# Shaping a minibinder against an anti-sigma factor antagonist

An isoleucine sits on a helix of the target, the anti-sigma factor antagonist from Phycisphaerae bacterium, with a small alanine one turn before it and a polar glutamine one turn after.

Target sequence: MNLQDYENENGPVKRIEIDGEKATVTLSNDIDMDCSPDVRVALQVLIQRKIPVIHIDLREVPHMDSSGLATLIEALQRIKRYKGKLVLYGLQNRVKSVFEIAKLTDIFEIK

The binder is a helical protein of 76 residues that begins with no reliable placement on the target.

Starting design: DEEEEEIEKLEKLIERLNRFLEMIVKLLKKEDEKEEEDEEEEEEEEILFDIIKSLVEKYLRLVKRLERMKKKNKKD

The two are predicted to dock like this:
Amino acid sequence: MNLQDYENENGPVKRIEIDGEKATVTLSNDIDMDCSPDVRVALQVLIQRKIPVIHIDLREVPHMDSSGLATLIEALQRIKRYKGKLVLYGLQNRVKSVFEIAKLTDIFEIK
Amino acid sequence: DEEEEEIEKLEKLIERLNRFLEMIVKLLKKEDEKEEEDEEEEEEEEILFDIIKSLVEKYLRLVKRLERMKKKNKKD
Repeated sequence: MNLQDYENENGPVKRIEIDGEKATVTLSNDIDMDCSPDVRVALQVLIQRKIPVIHIDLREVPHMDSSGLATLIEALQRIKRYKGKLVLYGLQNRVKSVFEIAKLTDIFEIK
Repeated sequence: DEEEEEIEKLEKLIERLNRFLEMIVKLLKKEDEKEEEDEEEEEEEEILFDIIKSLVEKYLRLVKRLERMKKKNKKD
């Protein structure tokens, strides 16, 4: 499958890199109600292709609200349908705290 | 001290939702440990995810409300 990498320096989805069985989605900016639809669309593209392993790079995301969390939960749900794997990494302290408060550290694979 | 009593009630509600969310997460992990999936099992998993999404939204909203109330009520 010949997929072209995606890059958009101005949006919350900064980069999508696909390498065979793995895709890495690099996010930036606050992931809130304004930005979550863009994240959802990017993940939907990867999910429709049934990419086996999807990594989400959160190193440049300083804040995430319930809309952002719901987007990631929905993605996990859809990825599990085809037995894929979702990995989150690079959580900043503020975002990590939101995951802990919402008890999501048990659902997601976080590195 | 009526405002402190309201804060305590909100804290208890938040803790109850937290425990409920933890229970739903554990049920989802238990479903994930099954090696076979059929239509009924997929439907149960979908229900659990929908519940988790709703609970996370409500839980975080209540936590923000609690933080606002504690900031307004600065008693030592």

Nothing here rests on measurement: every structure and outcome is computed. Each step mutates the working design, the best so far, and its mutations carry forward only if they improve on it.

## Step 1: K53L/Y59I

What happens when the binder's second helix gains two aliphatic residues, K53L/Y59I?

Prediction: The design is about as likely to bind as before, by the model. L53 rests against target A70 and I73, while I59 only grazes target I101. These nonpolar contacts bring no clear advantage, so the starting design stays.

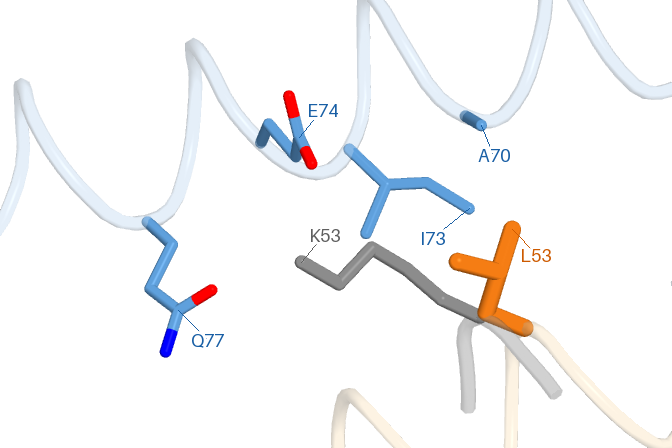
K53L is shown near target A70, I73, E74 and Q77, with the old side chain gray, the new one orange and target residues blue. Throughout, dashed lines are the polar contacts of just the one model drawn; the text counts only contacts that most of the models share.

## Step 2: L21I/E46D

How does L21I/E46D, one conservative mutation in each helix, affect the complex?

Prediction: The pair is predicted to stabilize the complex and is kept. The binder now takes a defined position, with I21 against target K103. D46 forms a hydrogen bond to target Q77 and a salt bridge with R81. An acid suits that polar, positive patch, though either mutation could be responsible.

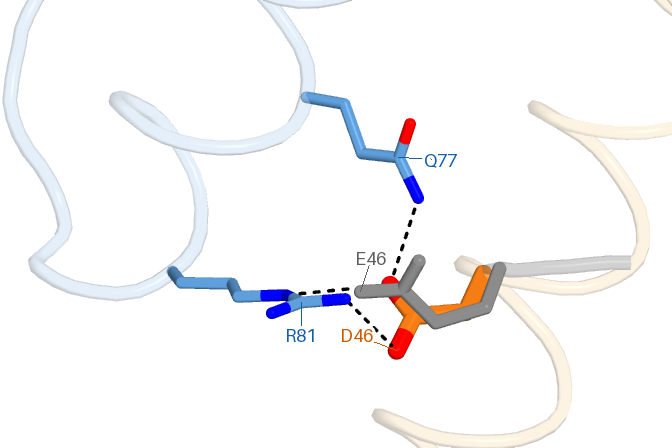
E46D is shown with target Q77 and R81.

## Step 3: Y59L

What follows when Y59L trades a ring for a branched chain in the second helix?

Prediction: Predicted affinity rises, and L59 joins the working design. Tyrosine lies against target I101 and A102 and hydrogen-bonds to the I101 backbone; leucine keeps both contacts without the bond. Binder E22 gains a salt bridge with target K103, and binder I52 reaches target L104, suggesting that the smaller residue lets its neighbours settle closer.

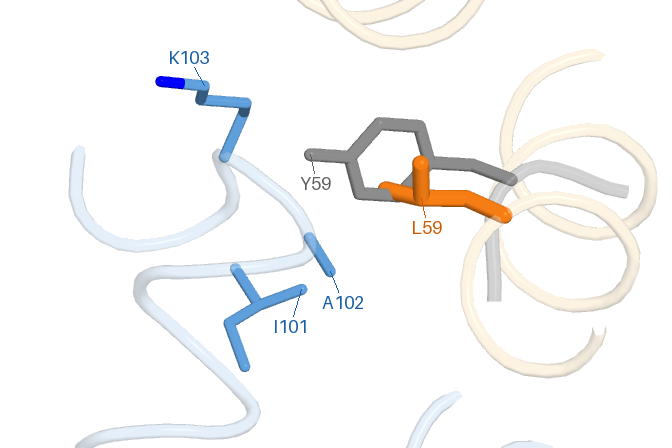
Y59L is shown with target I101, A102 and K103.

## Step 4: F49R/I52Y

What does F49R/I52Y do, replacing one ring with a charge and adding another a turn away?

Prediction: It is predicted to weaken binding greatly, and the binder has no reliable placement. In the working design, F49 lies across target I73, L76, Q77 and K80, and I52 meets target L104. Arginine may be repelled near K80, or tyrosine may be too bulky.

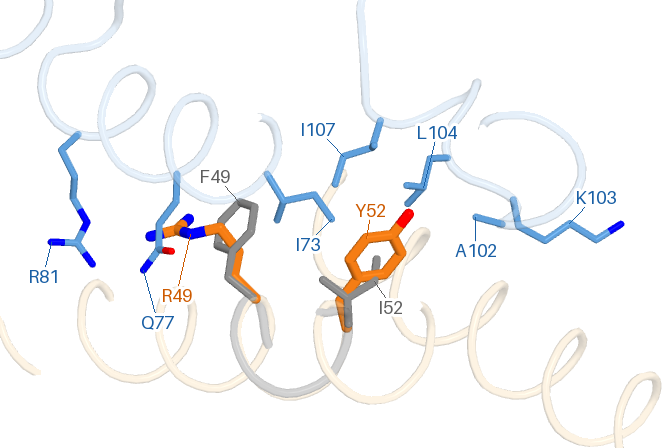
F49R/I52Y is laid onto the earlier pose near target I73, Q77, R81 and L104.

## Step 5: D32L/D46E/F49S/L60Y

How does the binder respond to D32L/D46E/F49S/L60Y, spread over both helices?

Prediction: It is far less likely to bind, by the model, and its position becomes uncertain. The mutations remove the acid that pairs with target K80, lengthen the one that pairs with R81, strip away the F49 ring and enlarge the residue on target S66. No single cause can be separated.

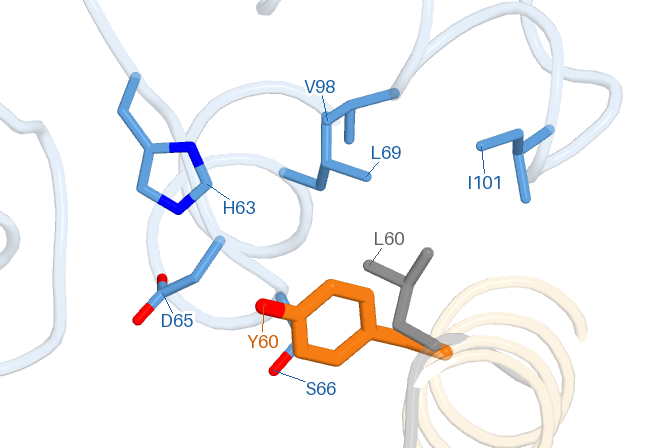
L60Y is laid onto the earlier pose near target D65, S66, L69 and V98.

## Step 6: L28I/V56E/E57D/L60V

What comes of L28I/V56E/E57D/L60V, three conservative swaps and a new acid?

Prediction: Predicted affinity falls sharply, with no dependable arrangement left. V56 normally sits among target L69, A102 and L104, where burying a charge would probably be costly. Shortening both residues on target S66, or reshaping the one on target I107, may also matter.

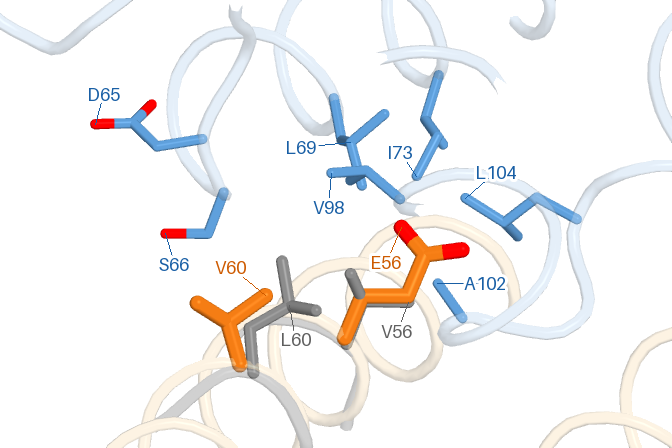
L60V and V56E are laid onto the earlier pose near target S66, L69, A102 and L104.

## Step 7: K29V/E35M

What if K29V/E35M removes charges from the first helix and the following loop?

Prediction: The pair is predicted to destabilize the complex. V29 brushes target D106, as lysine does, and also I107, while M35 gives up a faint contact with target K83. Binder I52 loses target L104, so the cost may arise away from the mutated positions.

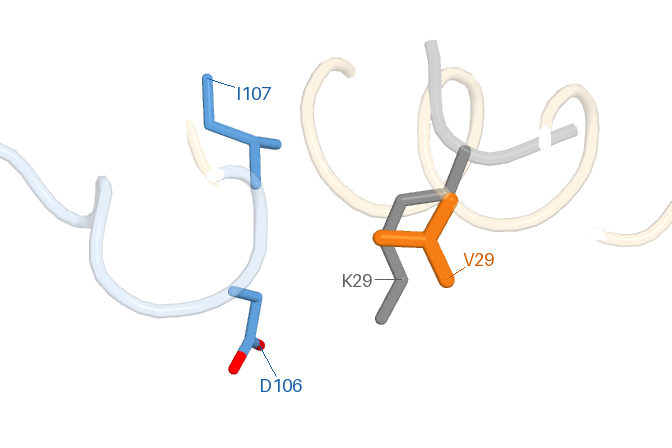
K29V is shown with target D106 and I107.

## Step 8: K53N

How does K53N, which puts a short neutral amide in the second helix, compare?

Prediction: It is predicted to weaken binding. Lysine stretches along target A70, I73 and E74 and forms a salt bridge with E74. Asparagine reaches only I73. Both length and charge are lost, and either could explain the decline.

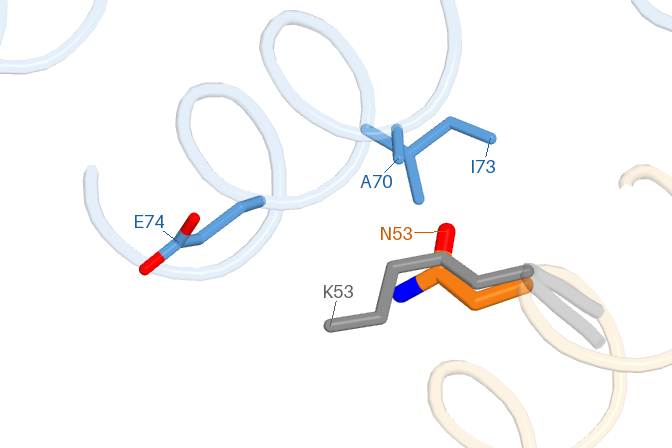
K53N is shown with target A70, I73 and E74.

## Step 9: K53R

And what about K53R at the same position?

Prediction: Predicted affinity is essentially unchanged, so lysine stays. Arginine still covers target A70 and I73, and exchanges the E74 salt bridge for a hydrogen bond to target Q77. That bridge seems replaceable when a long side chain finds another polar partner.

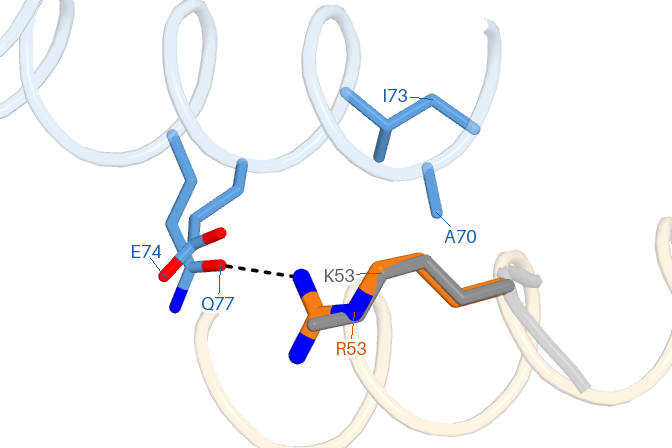
K53R is shown with target A70, I73, E74 and Q77.

## Step 10: I52L/K53R/E57I/L60I

What results when I52L/K53R/E57I/L60I reshapes one face of the second helix?

Prediction: The set is predicted to strengthen binding, and all four mutations carry forward. L52 touches target I73 as well as L104, and R53 spans target A70, I73 and E74 while bonding to Q77. I57 and I60 keep target S66 and add A70 and L69, respectively. Binder V56 also gains I73. Broader nonpolar coverage is a plausible cause, since K53R alone makes little difference.

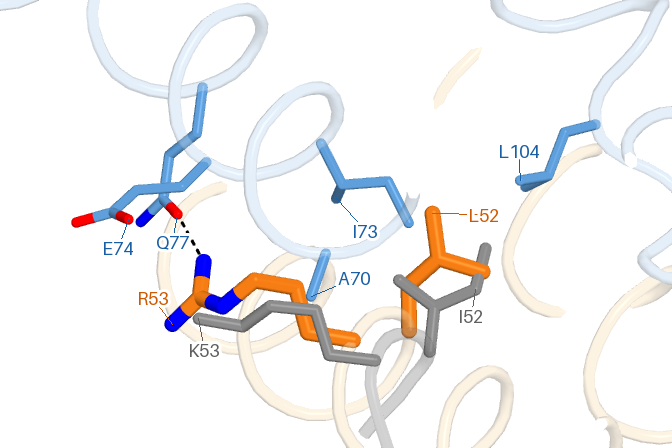
K53R and I52L are shown with target A70, I73, E74, Q77 and L104.

## Step 11: L28F/D32N/E45R/F49H

Where does L28F/D32N/E45R/F49H, altering rings and charges in both helices, take the design?

Prediction: It is predicted to destabilize the complex severely, and no trustworthy placement emerges. Histidine is smaller and more polar than F49, N32 cannot form the salt bridge with target K80, and F28 adds bulk by target I107. E45R also reverses a charge near K80. Any of these could contribute.

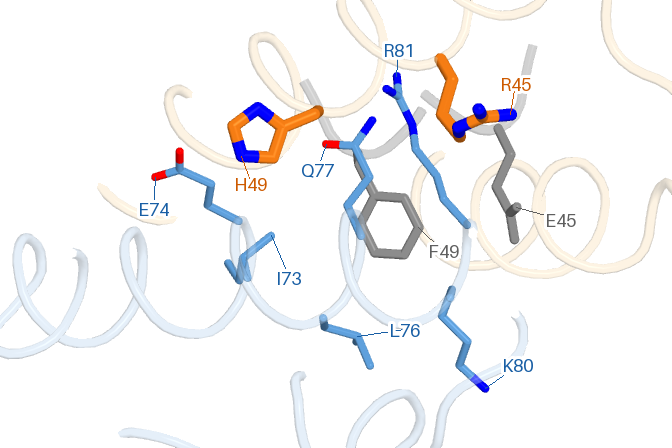
F49H and E45R are shown with target I73, L76, Q77, K80 and R81.

## Step 12: E37R/F49Y/R53L/K64R

What is the effect of E37R/F49Y/R53L/K64R in the loop and second helix?

Prediction: Predicted affinity falls steeply. Y49 retains only target Q77, losing I73, L76 and K80, perhaps because its hydroxyl fits poorly. L53 keeps target A70 and I73 but loses E74 and Q77, and the new arginines merely skim the target. Binder L28, L52 and I57 also lose contacts, suggesting a general loosening.

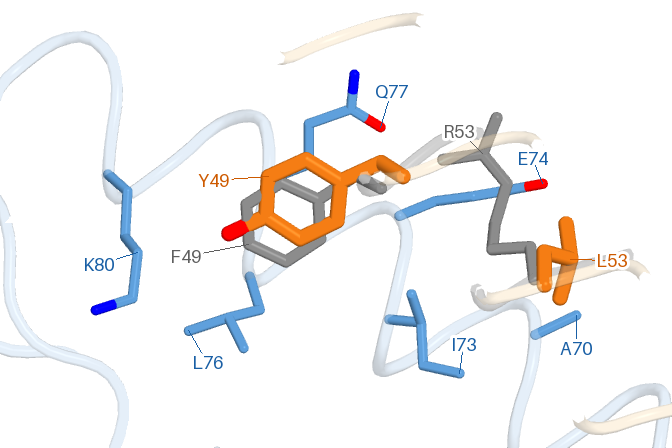
F49Y and R53L are shown with target A70, I73, E74, L76, Q77 and K80.

## Step 13: L28S/R53Y/V56L/I60Y

How does the interface respond to the new side-chain sizes of L28S/R53Y/V56L/I60Y?

Prediction: The design is much less likely to bind, by the model, and has no settled position. L56 and Y60 may crowd target L69, which V56 and I60 already touch. Alternatively, S28 may be too small to cover target I107, or Y53 may fail to replace the arginine contacts.

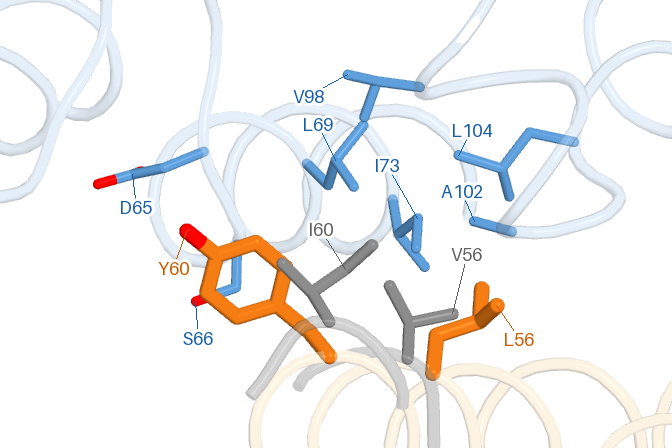
I60Y and V56L are shown with target S66, L69, I73, A102 and L104.

## Step 14: K29E/F49I/D50M/R53A

What happens with K29E/F49I/D50M/R53A, a charge reversal plus three nonpolar replacements?

Prediction: These are predicted to weaken binding substantially, leaving the placement unresolved. Isoleucine is hydrophobic but lacks the broad face of F49, and alanine lacks the reach of R53. E29 also puts an acid beside target D106. The effects cannot be told apart.

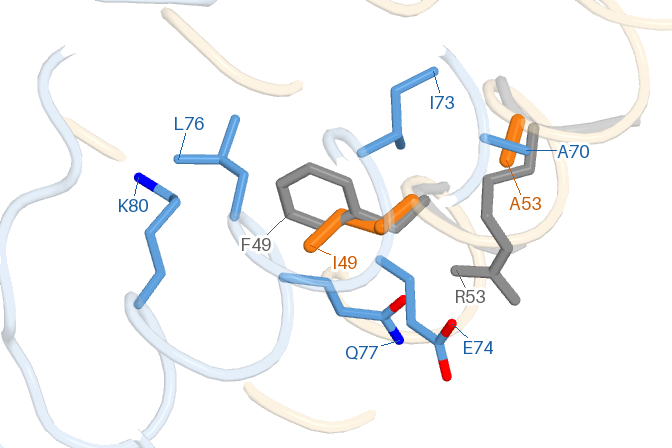
F49I and R53A are laid onto the earlier pose near target A70, I73, L76 and Q77.

## Step 15: E5G/L28I

What does E5G/L28I do in the first helix?

Prediction: Predicted affinity holds about level, and neither mutation is kept. Position 5 has no lasting target contact either way, and I28 meets target I107 just as leucine does. New contacts from binder E37 to target K83 and binder F49 to I107 bring no clear gain. L28I is therefore an unlikely main cause of the loss in step 6.

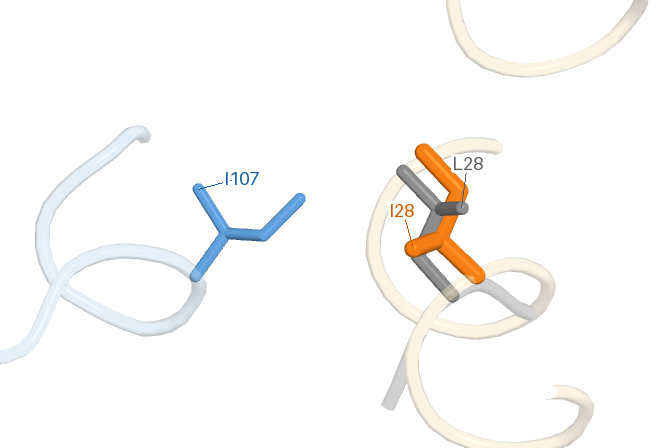
L28I is shown with target I107.

## Step 16: F49Q/I60S

How do two polar residues, F49Q/I60S, fare in the second helix?

Prediction: They are predicted to destabilize the complex greatly, and the binder cannot be placed with confidence. F49 covers target I73 and L76, while I60 covers target S66 and L69. Glutamine and serine probably shield these largely nonpolar surfaces from water less well.

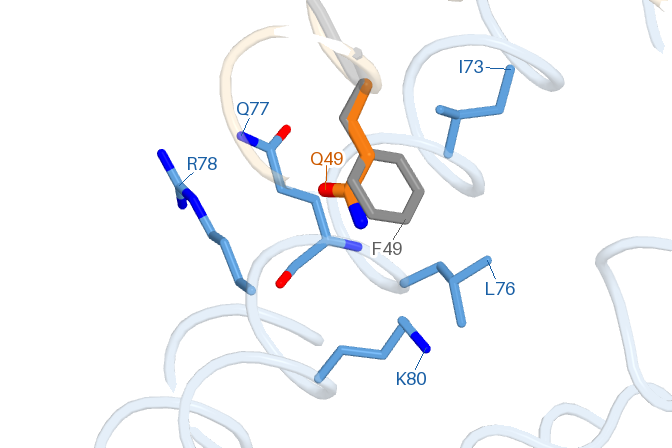
F49Q is laid onto the earlier pose near target I73, L76, Q77 and K80.

## Step 17: V25I/I51T/K64N/E67R

What follows from V25I/I51T/K64N/E67R, at positions with little or no target contact?

Prediction: The design is more likely to bind, by the model, and becomes the working design. I25 rests on target K103, which valine only brushes. R67 grazes target I101, while T51 and N64 make no lasting contact. Binder L52 and V56 both lose target L104, so the contacts do not clearly explain the gain.

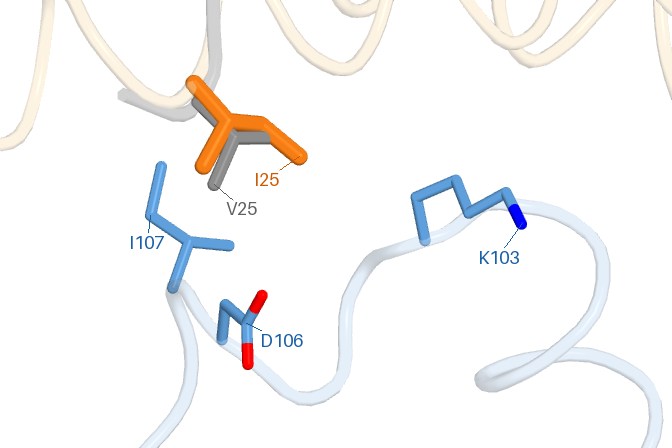
V25I is shown with target K103, D106 and I107.

## Step 18: N18R/E45R

What if N18R/E45R places an arginine in each helix?

Prediction: Predicted affinity rises, and both are kept. Like asparagine, R18 lies against target K103, but it adds a hydrogen bond to the backbone of target I101. R45 only skims target Q77, K80 and R81. Binder I25 gains target I107, and binder V56 regains target L104. Together, these contacts may outweigh the repulsion between R18 and K103.

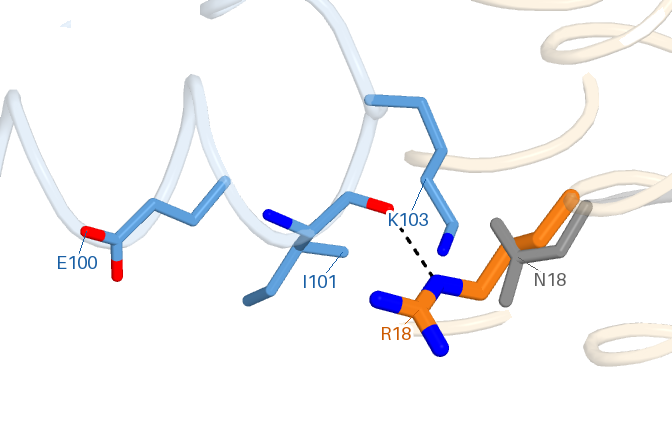
N18R is shown with target E100, I101 and K103.

## The final design

The best design comes from step 18 and carries N18R/L21I/V25I/E45R/E46D/I51T/I52L/K53R/E57I/Y59L/L60I/K64N/E67R. By the model, it is far more likely to bind than the start, and its interface is predicted with confidence.

Final sequence: DEEEEEIEKLEKLIERLRRFIEMIIKLLKKEDEKEEEDEEEEEERDILFDTLRSLVIKLIRLVNRLRRMKKKNKKD

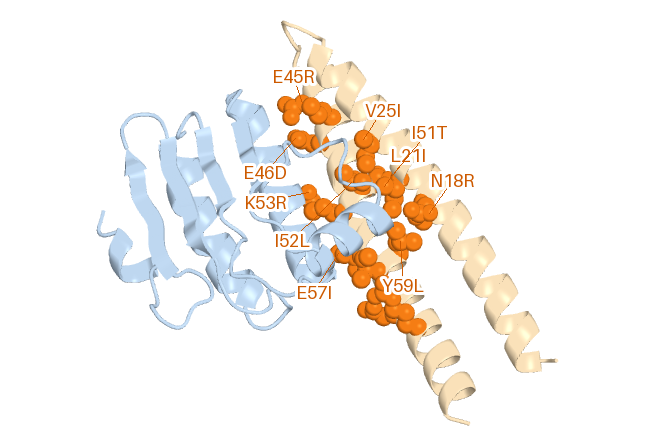
The final complex shows the target in pale blue, the binder in pale orange and side chains that differ from the start as orange spheres.

## What this target wants from a binder

The predictions favor a nonpolar helical face over target L69, A70, I73 and L76, extending to I101, A102 and L104. They favor phenylalanine at binder position 49: every variant that replaces it fares far worse, although each also carries other mutations. Beside it they favor aliphatic L52, V56, I57, L59 and I60. The first helix adds I25 against target K103, L104 and I107, and either leucine or isoleucine at position 28.

Around this core, the predictions favor matched polar partners: binder D32 with target K80, binder D46 with target Q77 and R81, and binder R18 with the backbone of target I101. At position 53 they favor a long lysine or arginine that can cross target A70 and I73 and reach a polar group.

They disfavor a short side chain at position 53. On the weaker evidence of combined mutations, they also disfavor charge or extra bulk at 56, tyrosine at 52 or 60, and a smaller residue at 60.